Our starting design is a minibinder of 92 residues, set against a carboxymuconolactone decarboxylase family protein from Acetobacteraceae.

The target sequence: MWTREGLDQPRRSLITMTIMVALRQPHEFGLHMNFALDHGMPLREIEEALIQMLPYVGFPAISSVMPVATKIVAERGLDKKTDYAGHRGLL

The starting design: SVVPLQYALLRLLLLFLRGDGNYDEPREELKKQGVRARLRKIEEDGGTYYELIVKDKNGNIYEAEVDADDEDGVENLLNAAHEIVMEIAAAQ

Predicted structure:
Amino acid sequence: MWTREGLDQPRRSLITMTIMVALRQPHEFGLHMNFALDHGMPLREIEEALIQMLPYVGFPAISSVMPVATKIVAERGLDKKTDYAGHRGLL
Amino acid sequence: SVVPLQYALLRLLLLFLRGDGNYDEPREELKKQGVRARLRKIEEDGGTYYELIVKDKNGNIYEAEVDADDEDGVENLLNAAHEIVMEIAAAQ
């Protein structure tokens, strides 16, 4: 299925992840996020997809998959090891 | 419409959660909406918390503190951010 002519694997992965967000399926979202990352999709593309889908799936659907997403980012060392506790006062 | 505010705040949250301290882009977008936001992860004796503070164009301040050690902490943080956006919209 993933190698069928007419649509490449990264585009198939983006579709699948978007559907899993809309269906509030965080485990399935995580499987496909890992699959996409394993096949070379940059994390930034996944972040942009979450931003793109927001007005359609709603903020709570995104909230539901973010625990899995942040866990995957940390497990793969894709997070930055910086001190982000350092906010400097009220805006 | 709350959509531009939601986009900017989501981008800020995504950067925050992966530890990227370069918030310039989402802060500029929030500023276009008249909104300022601060996100922190605070480590204290016995616990770690997320703190979100948002100030709208009218000077109203919205605050949330979320247990970062909760397995649902990230989801709770994003839900708190969403609730603040909705409160800002209702105050307009």

Two binder helices lie against the target. From helix 1, Tyr7, Leu10 and Leu14 cover a hydrophobic patch that includes the target's Ile51, Leu54, Phe59 and Met66, while Arg11 and Arg18 pair with its Glu47. Helix 3 runs past the target's Ser63 and Pro67, and strand 1 meets the target's C-terminal tail. Every structure and binding outcome here comes from a model, with nothing measured. Each variant is built on the best design so far, the incumbent, and compared with it.

We begin with Gln6Phe, Gly19Gln and Glu75Gln, and as a result predicted affinity falls sharply. Originally, Gln6 rests on the target's Phe59, Gly19 skims the tail near Lys80, and Glu75 lies along Ser63, Ser64 and Pro67. The variant cannot be placed reliably. Losing a flexible loop glycine might matter, but we cannot separate the three substitutions.

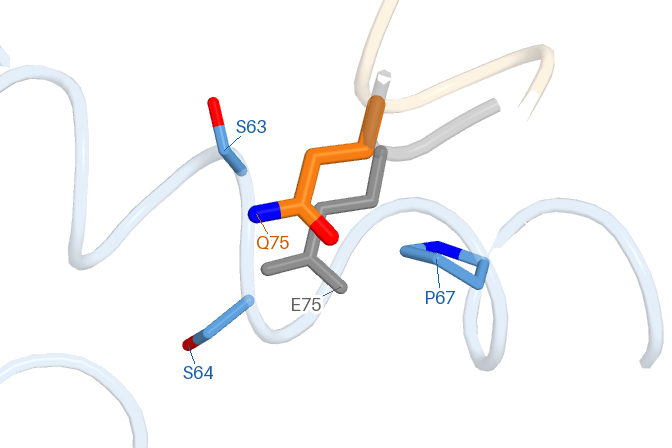
Glu75Gln beside the target's Ser63, Ser64 and Pro67, with the old side chain gray, the new one orange and target residues blue. Dashes in these pictures mark polar contacts in a single prediction; the text goes by what most predictions agree on, which may be fewer bonds.

Introduced into the incumbent, Gln6Tyr, Tyr7Asp and Leu17Lys produce a large loss in predicted binding. Again, no trustworthy complex emerges. Tyr7 had covered the target's Ile51, Leu54 and Pro55, and Leu17 had leaned on Thr70. Putting charges at these largely nonpolar contacts is plausibly costly, though the tyrosine at 6 could contribute too.

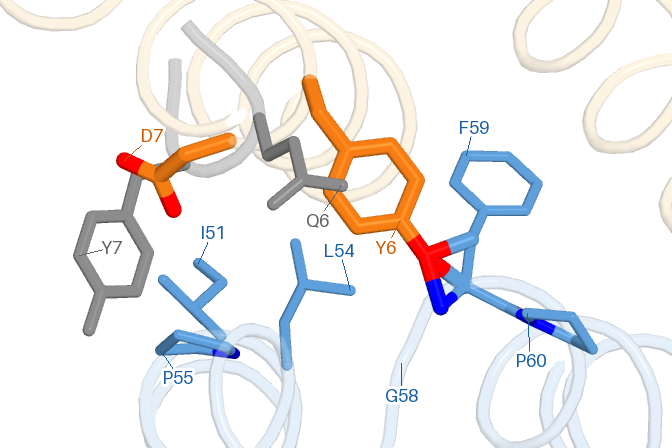
Tyr7Asp and Gln6Tyr near the target's Ile51, Leu54, Pro55 and Phe59.

Next is Leu13Ile, which I'd call a loser for predicted binding. Leucine just grazes the target's Phe59, and isoleucine loses even that. The binder's Arg11 also switches from the target's Glu47 to Glu48. Isoleucine branches close to the backbone and suits a helix less well, so it may unsettle helix 1.

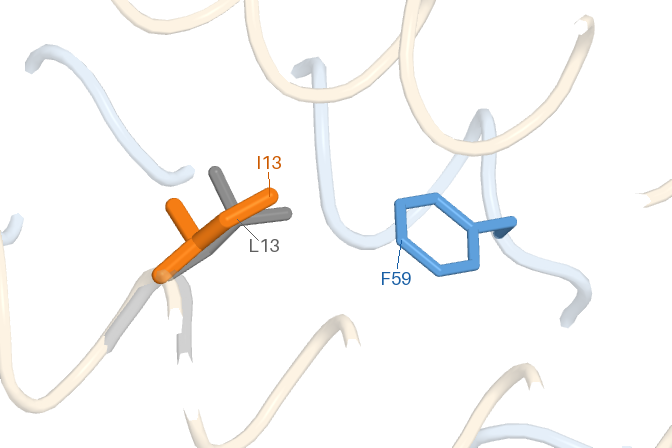
Leu13Ile near the target's Phe59.

In terms of modelled binding, Val74Ser makes the binder superior to the incumbent. Valine sat against the target's Met66 and Pro67. Serine stays against Met66 and hydrogen-bonds to its backbone, while the binder's Leu78 now reaches the target's Ile62. A small hydroxyl-bearing side chain seems to let helix 3 settle more snugly. We carry Ser74 forward.

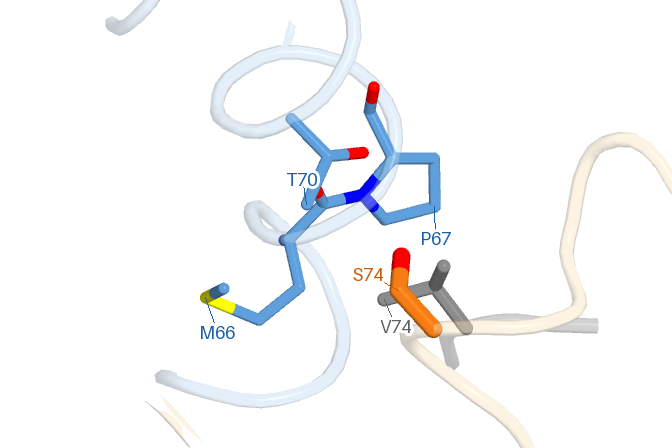
Val74Ser with the target's Met66, Pro67 and Thr70.

Leu13Ile returns on this new background, and it seems to bind less strongly than the incumbent in the model. The light touch on the target's Phe59 disappears again. Such a faint contact hardly explains the loss, so the shape of helix 1 remains a suspect.

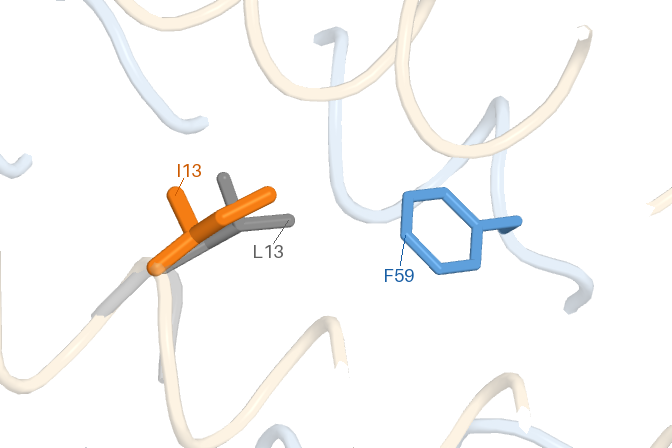
Leu13Ile and the target's Phe59, in the Ser74 background.

If the binder takes on Arg36Tyr, Ile53Trp and Asn79His, its engagement is predicted to be severely impaired. Tyr36 keeps the target's Leu91 and adds Leu90, but Trp53 gives up isoleucine's contact with Leu90. His79 loses asparagine's hydrogen bond to the target's Ser63. That missing bond and the tryptophan's bulk are both possible causes.

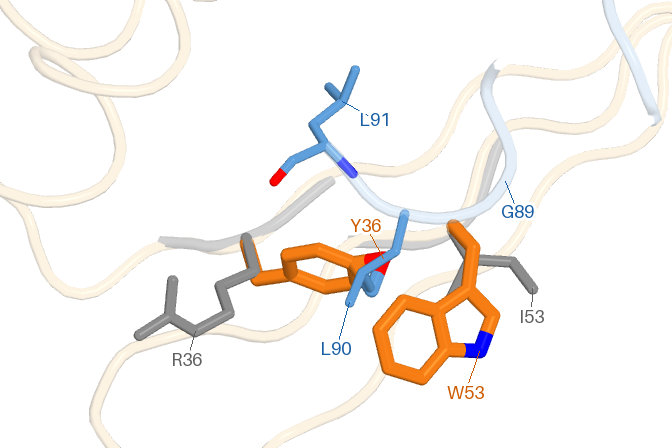
Arg36Tyr and Ile53Trp by the target's Gly89, Leu90 and Leu91.

Now take Glu43Lys, Glu75Lys and Asn79Asp, which together raise predicted affinity. Lys43 comes just within reach of the target's Asp83. Lys75 lies along Ser63, Ser64 and Pro67 as glutamate did, and the binder's Asp79 keeps the hydrogen bond to Ser63. The binder's Arg38 also picks up the target's Arg88. With contacts so similar, a better charge distribution may be responsible, although no single substitution can claim the credit. All three join the incumbent.

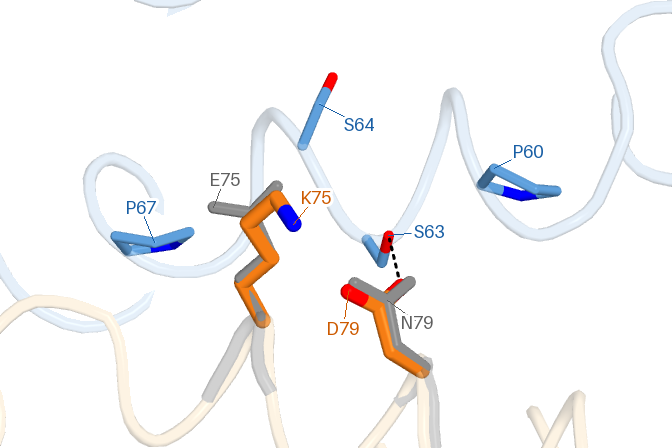
Glu75Lys and Asn79Asp beside the target's Pro60, Ser63, Ser64 and Pro67.

Added to the incumbent, Phe16Leu, Asp20Phe and Leu39Pro produce no net change in predicted binding. Position 20 trades a salt bridge with the target's Lys80 for contact with Lys81, while Leu16 and Pro39 stay clear of the target. That salt bridge looks dispensable, at least in this combination. The incumbent stays.

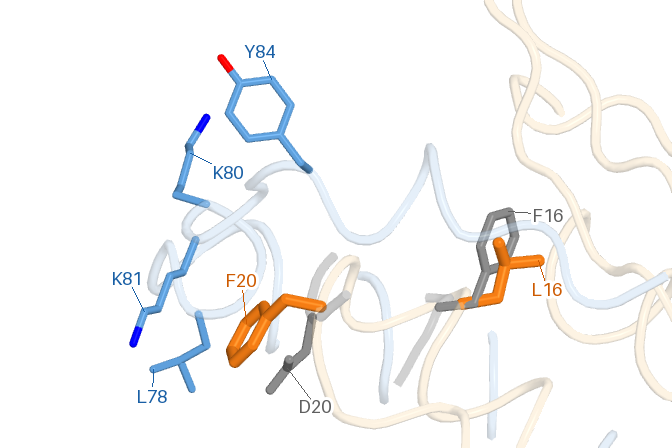
Asp20Phe and Phe16Leu near the target's Leu78, Lys80, Lys81 and Tyr84.

Then comes Lys55Ile, which I'd call neutral for predicted binding. Lysine had no lasting partner on the target, whereas isoleucine meets Leu91. That is a sensible hydrophobic pairing, but the very end of a chain may be too mobile to reward it. We keep the lysine.

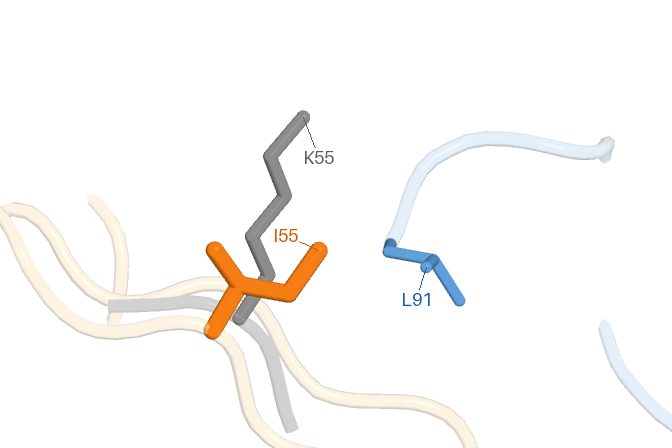
Lys55Ile beside the target's Leu91.

For modelled binding, Glu71Gln leaves the binder on par with the incumbent. Either side chain only brushes the target's Pro67 from a binder loop, so the charge here appears to matter little. Glu71 remains.

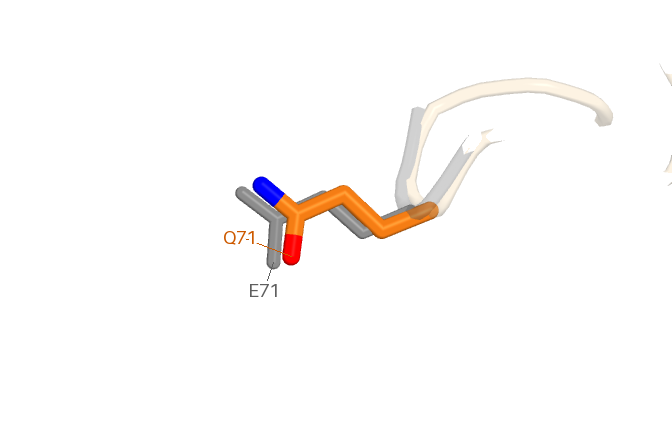
Glu71Gln, with no target residue close enough to be drawn.

The Ile53Val variant, it seems, is predicted to bind about as strongly as the incumbent. Valine touches the target's Leu90, which isoleucine no longer holds in this background. As with the previous three variants, the contact between the binder's Arg38 and the target's Arg88 vanishes, so it is probably worth little. We retain Ile53.

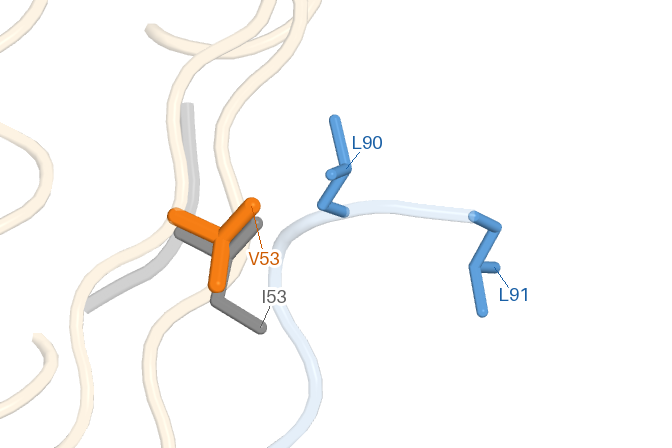
Ile53Val near the target's Leu90 and Leu91.

Should the binder take on Phe16Met, Arg36Tyr and Lys55Asp, its modelled engagement is greatly weakened. Position 36 moves from the target's Leu91 to Arg88, Asp55 skims Gly89, and Met16 stays off the interface. Farther away, the binder's Leu17 lets go of Thr70, and its Leu78 of Ile62. Both variants containing Tyr36 fare badly, which makes it suspect, but it is never tested alone.

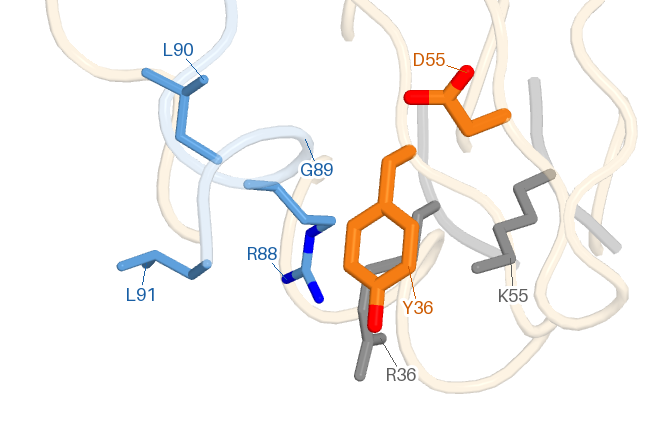
Arg36Tyr and Lys55Asp along the target's Arg88, Gly89, Leu90 and Leu91.

As a result of Ser74Arg, predicted affinity drops steeply. In the incumbent, serine hydrogen-bonds to both the target's Met66 backbone and Thr70. Arginine keeps a bond to Thr70 but loses Met66 entirely, and the binder's Leu17 comes off Thr70. Taking valine, serine and arginine together, I infer a tight spot where a polar group helps only if it is small.

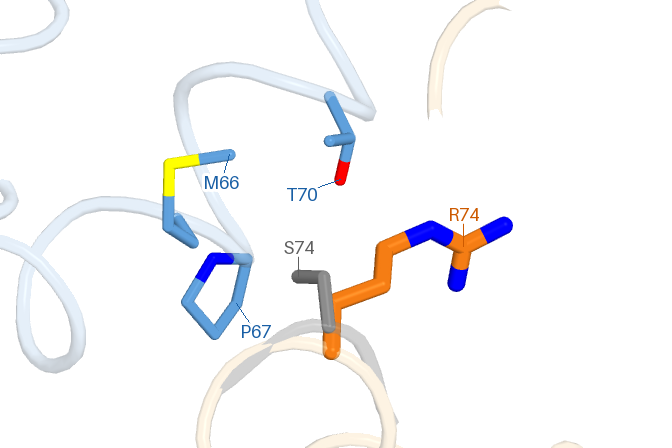
Ser74Arg with the target's Met66, Pro67 and Thr70.

Brought into the incumbent, Arg18Ile, Arg27Tyr and Arg38Gln leave predicted binding essentially unchanged. The pose does shift, though. Arg18 had a salt bridge to the target's Glu47 and a backbone hydrogen bond to Lys80. Ile18 gives up both and nestles among Glu47, Met66, Ala69, Thr70 and Val73. Meanwhile, Tyr27 hydrogen-bonds to the target's Gly86 and His87, and Gln38 to Tyr84 and His87. Gains and losses apparently cancel, and the incumbent stands.

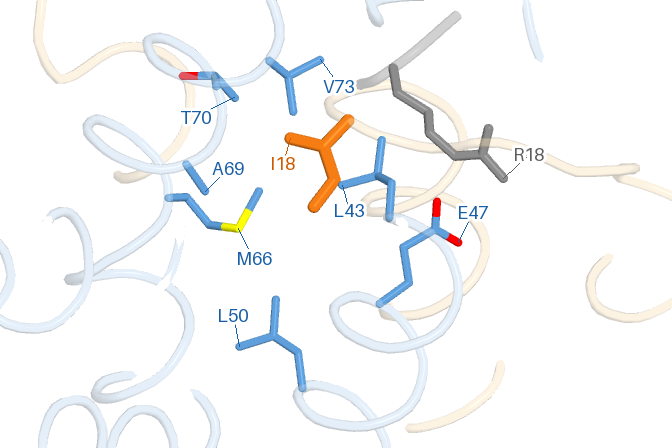
Arg18Ile among the target's Glu47, Met66, Ala69, Thr70 and Val73.

Consider Leu10Ala, which I'd call a heavy loser for predicted binding. Leucine spans the target's Ile51, Leu54, Phe59 and Ile62, whereas alanine reaches only Phe59. The binder's Leu78 loses Ile62 as well. Trimming this side chain probably leaves a cavity in the hydrophobic center of the interface.

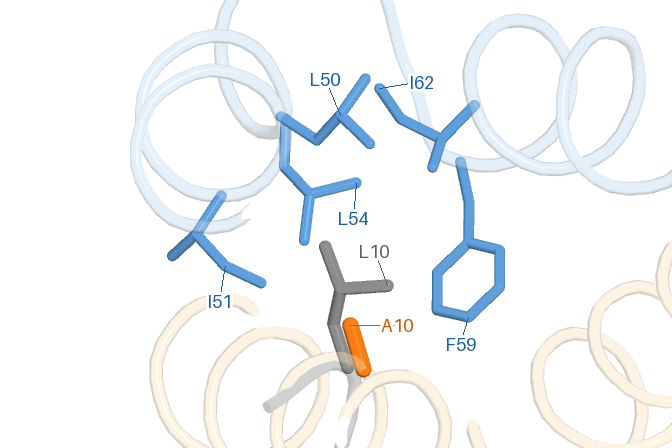
Leu10Ala facing the target's Ile51, Leu54, Phe59 and Ile62.

In terms of predicted binding, Lys43Arg puts the binder level with the incumbent. Arginine keeps the positive charge but drops lysine's glancing contact with the target's Asp83. If this position helps, it probably does so through general electrostatics. Lys43 stays.

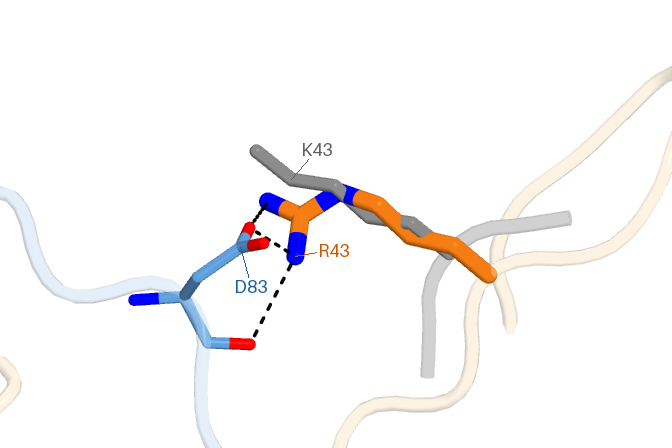
Lys43Arg near the target's Asp83.

The variant with Leu17Ile, Arg18Tyr and Lys75Met seems, in the model, to bind far less strongly than the incumbent. Ile17 has only a faint hold on the target's Thr70. Tyr18 touches Leu43 and Val73 and keeps the backbone bond to Lys80, but forfeits the Glu47 salt bridge. Met75 keeps lysine's contacts without its charge. The Ile18 variant lost that bridge with no net cost, so we cannot simply blame the bridge here.

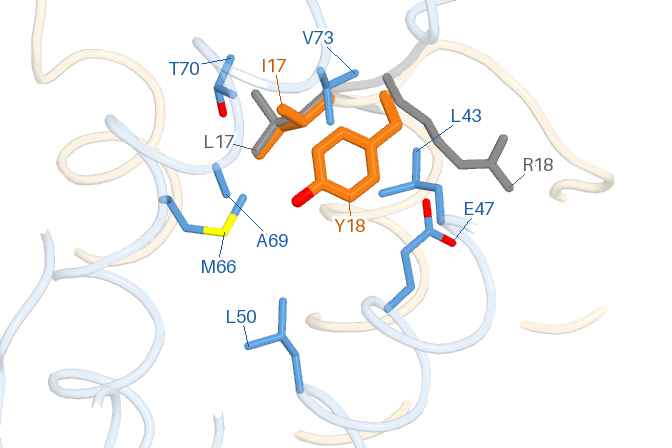
Arg18Tyr and Leu17Ile near the target's Leu43, Glu47, Met66, Thr70 and Val73.

If the binder takes on Leu39Tyr, its predicted engagement is badly impaired. Locally, a slight touch on the target's His87 becomes one on Gly86, which explains little. Yet the binder's distant Tyr7 loses the target's Leu54 and Pro55. Since proline at 39 was tolerated alongside other substitutions, I suspect that tyrosine's bulk disturbs how the binder sits.

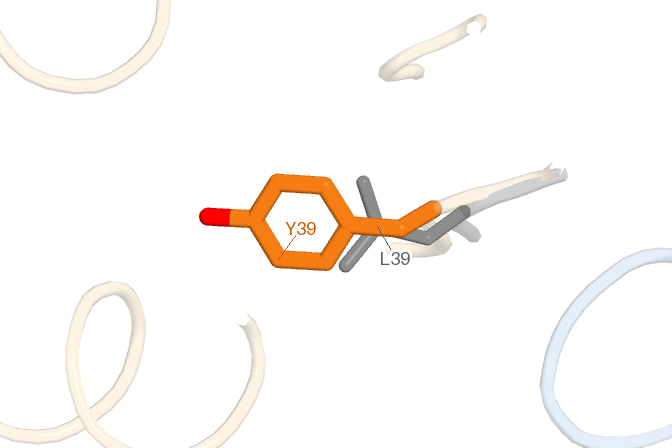
Leu39Tyr, with no target residue near enough to appear.

With Tyr7Gln, predicted affinity increases as a result. Tyrosine spread over the target's Ile51, Leu54 and Pro55. Glutamine stays against Ile51 and hydrogen-bonds to its backbone, while the binder's Val3 takes over Pro55 and Gln6 reaches Leu54. The slimmer, neutral side chain appears to add a bond while making room for its neighbors. Aspartate, tried here in a variant that fared badly, could not normally donate that bond. We keep Gln7.

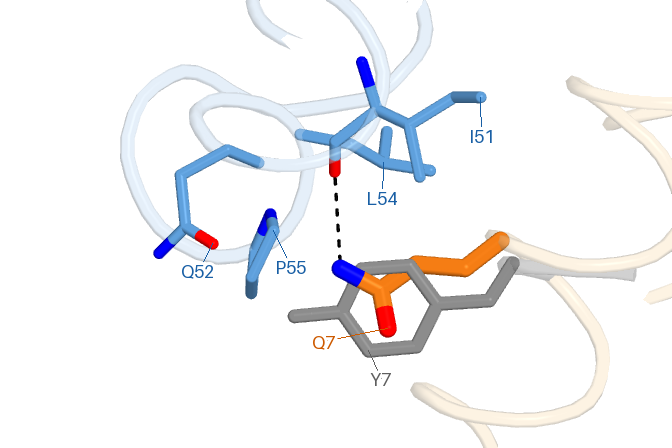
Tyr7Gln beside the target's Ile51, Gln52, Leu54 and Pro55.

That gives us the best design overall, carrying Tyr7Gln, Glu43Lys, Val74Ser, Glu75Lys and Asn79Asp. It is predicted to bind far better than the starting design, with a confidently modelled interface.

The final sequence: SVVPLQQALLRLLLLFLRGDGNYDEPREELKKQGVRARLRKIKEDGGTYYELIVKDKNGNIYEAEVDADDEDGSKNLLDAAHEIVMEIAAAQ

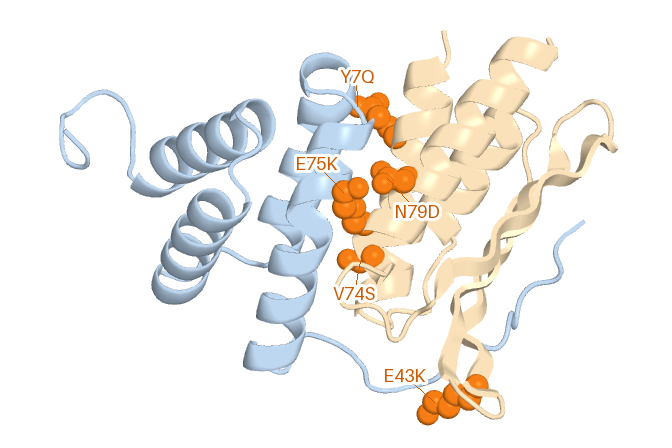
The whole final complex, with the target pale blue, the binder pale orange and side chains that differ from the start as orange spheres.

So what does this target want? The predictions favor a filled hydrophobic center, with the binder's Leu10, Leu14 and Leu78 covering the target's Ile51, Leu54, Phe59, Ile62 and Met66. Of those leucines, Leu10 has direct support from a substitution. Beside that center, they favor neutral hydrogen-bond donors that fit against the target's backbone: glutamine at 7 for Ile51, and a small serine at 74 for Met66.

Around the rim, they favor lysines at binder positions 43 and 75 together with aspartate at 79, which keeps the bond to the target's Ser63. The binder's Arg11 and Arg18 pair with the target's Glu48 and Glu47, though neither is shown to be essential. Extra hydrophobic contacts with the target's tail bring no predicted gain on their own. The predictions argue against shrinking Leu10, putting isoleucine at 13, and introducing bulky side chains such as tyrosine at 39 or arginine at 74.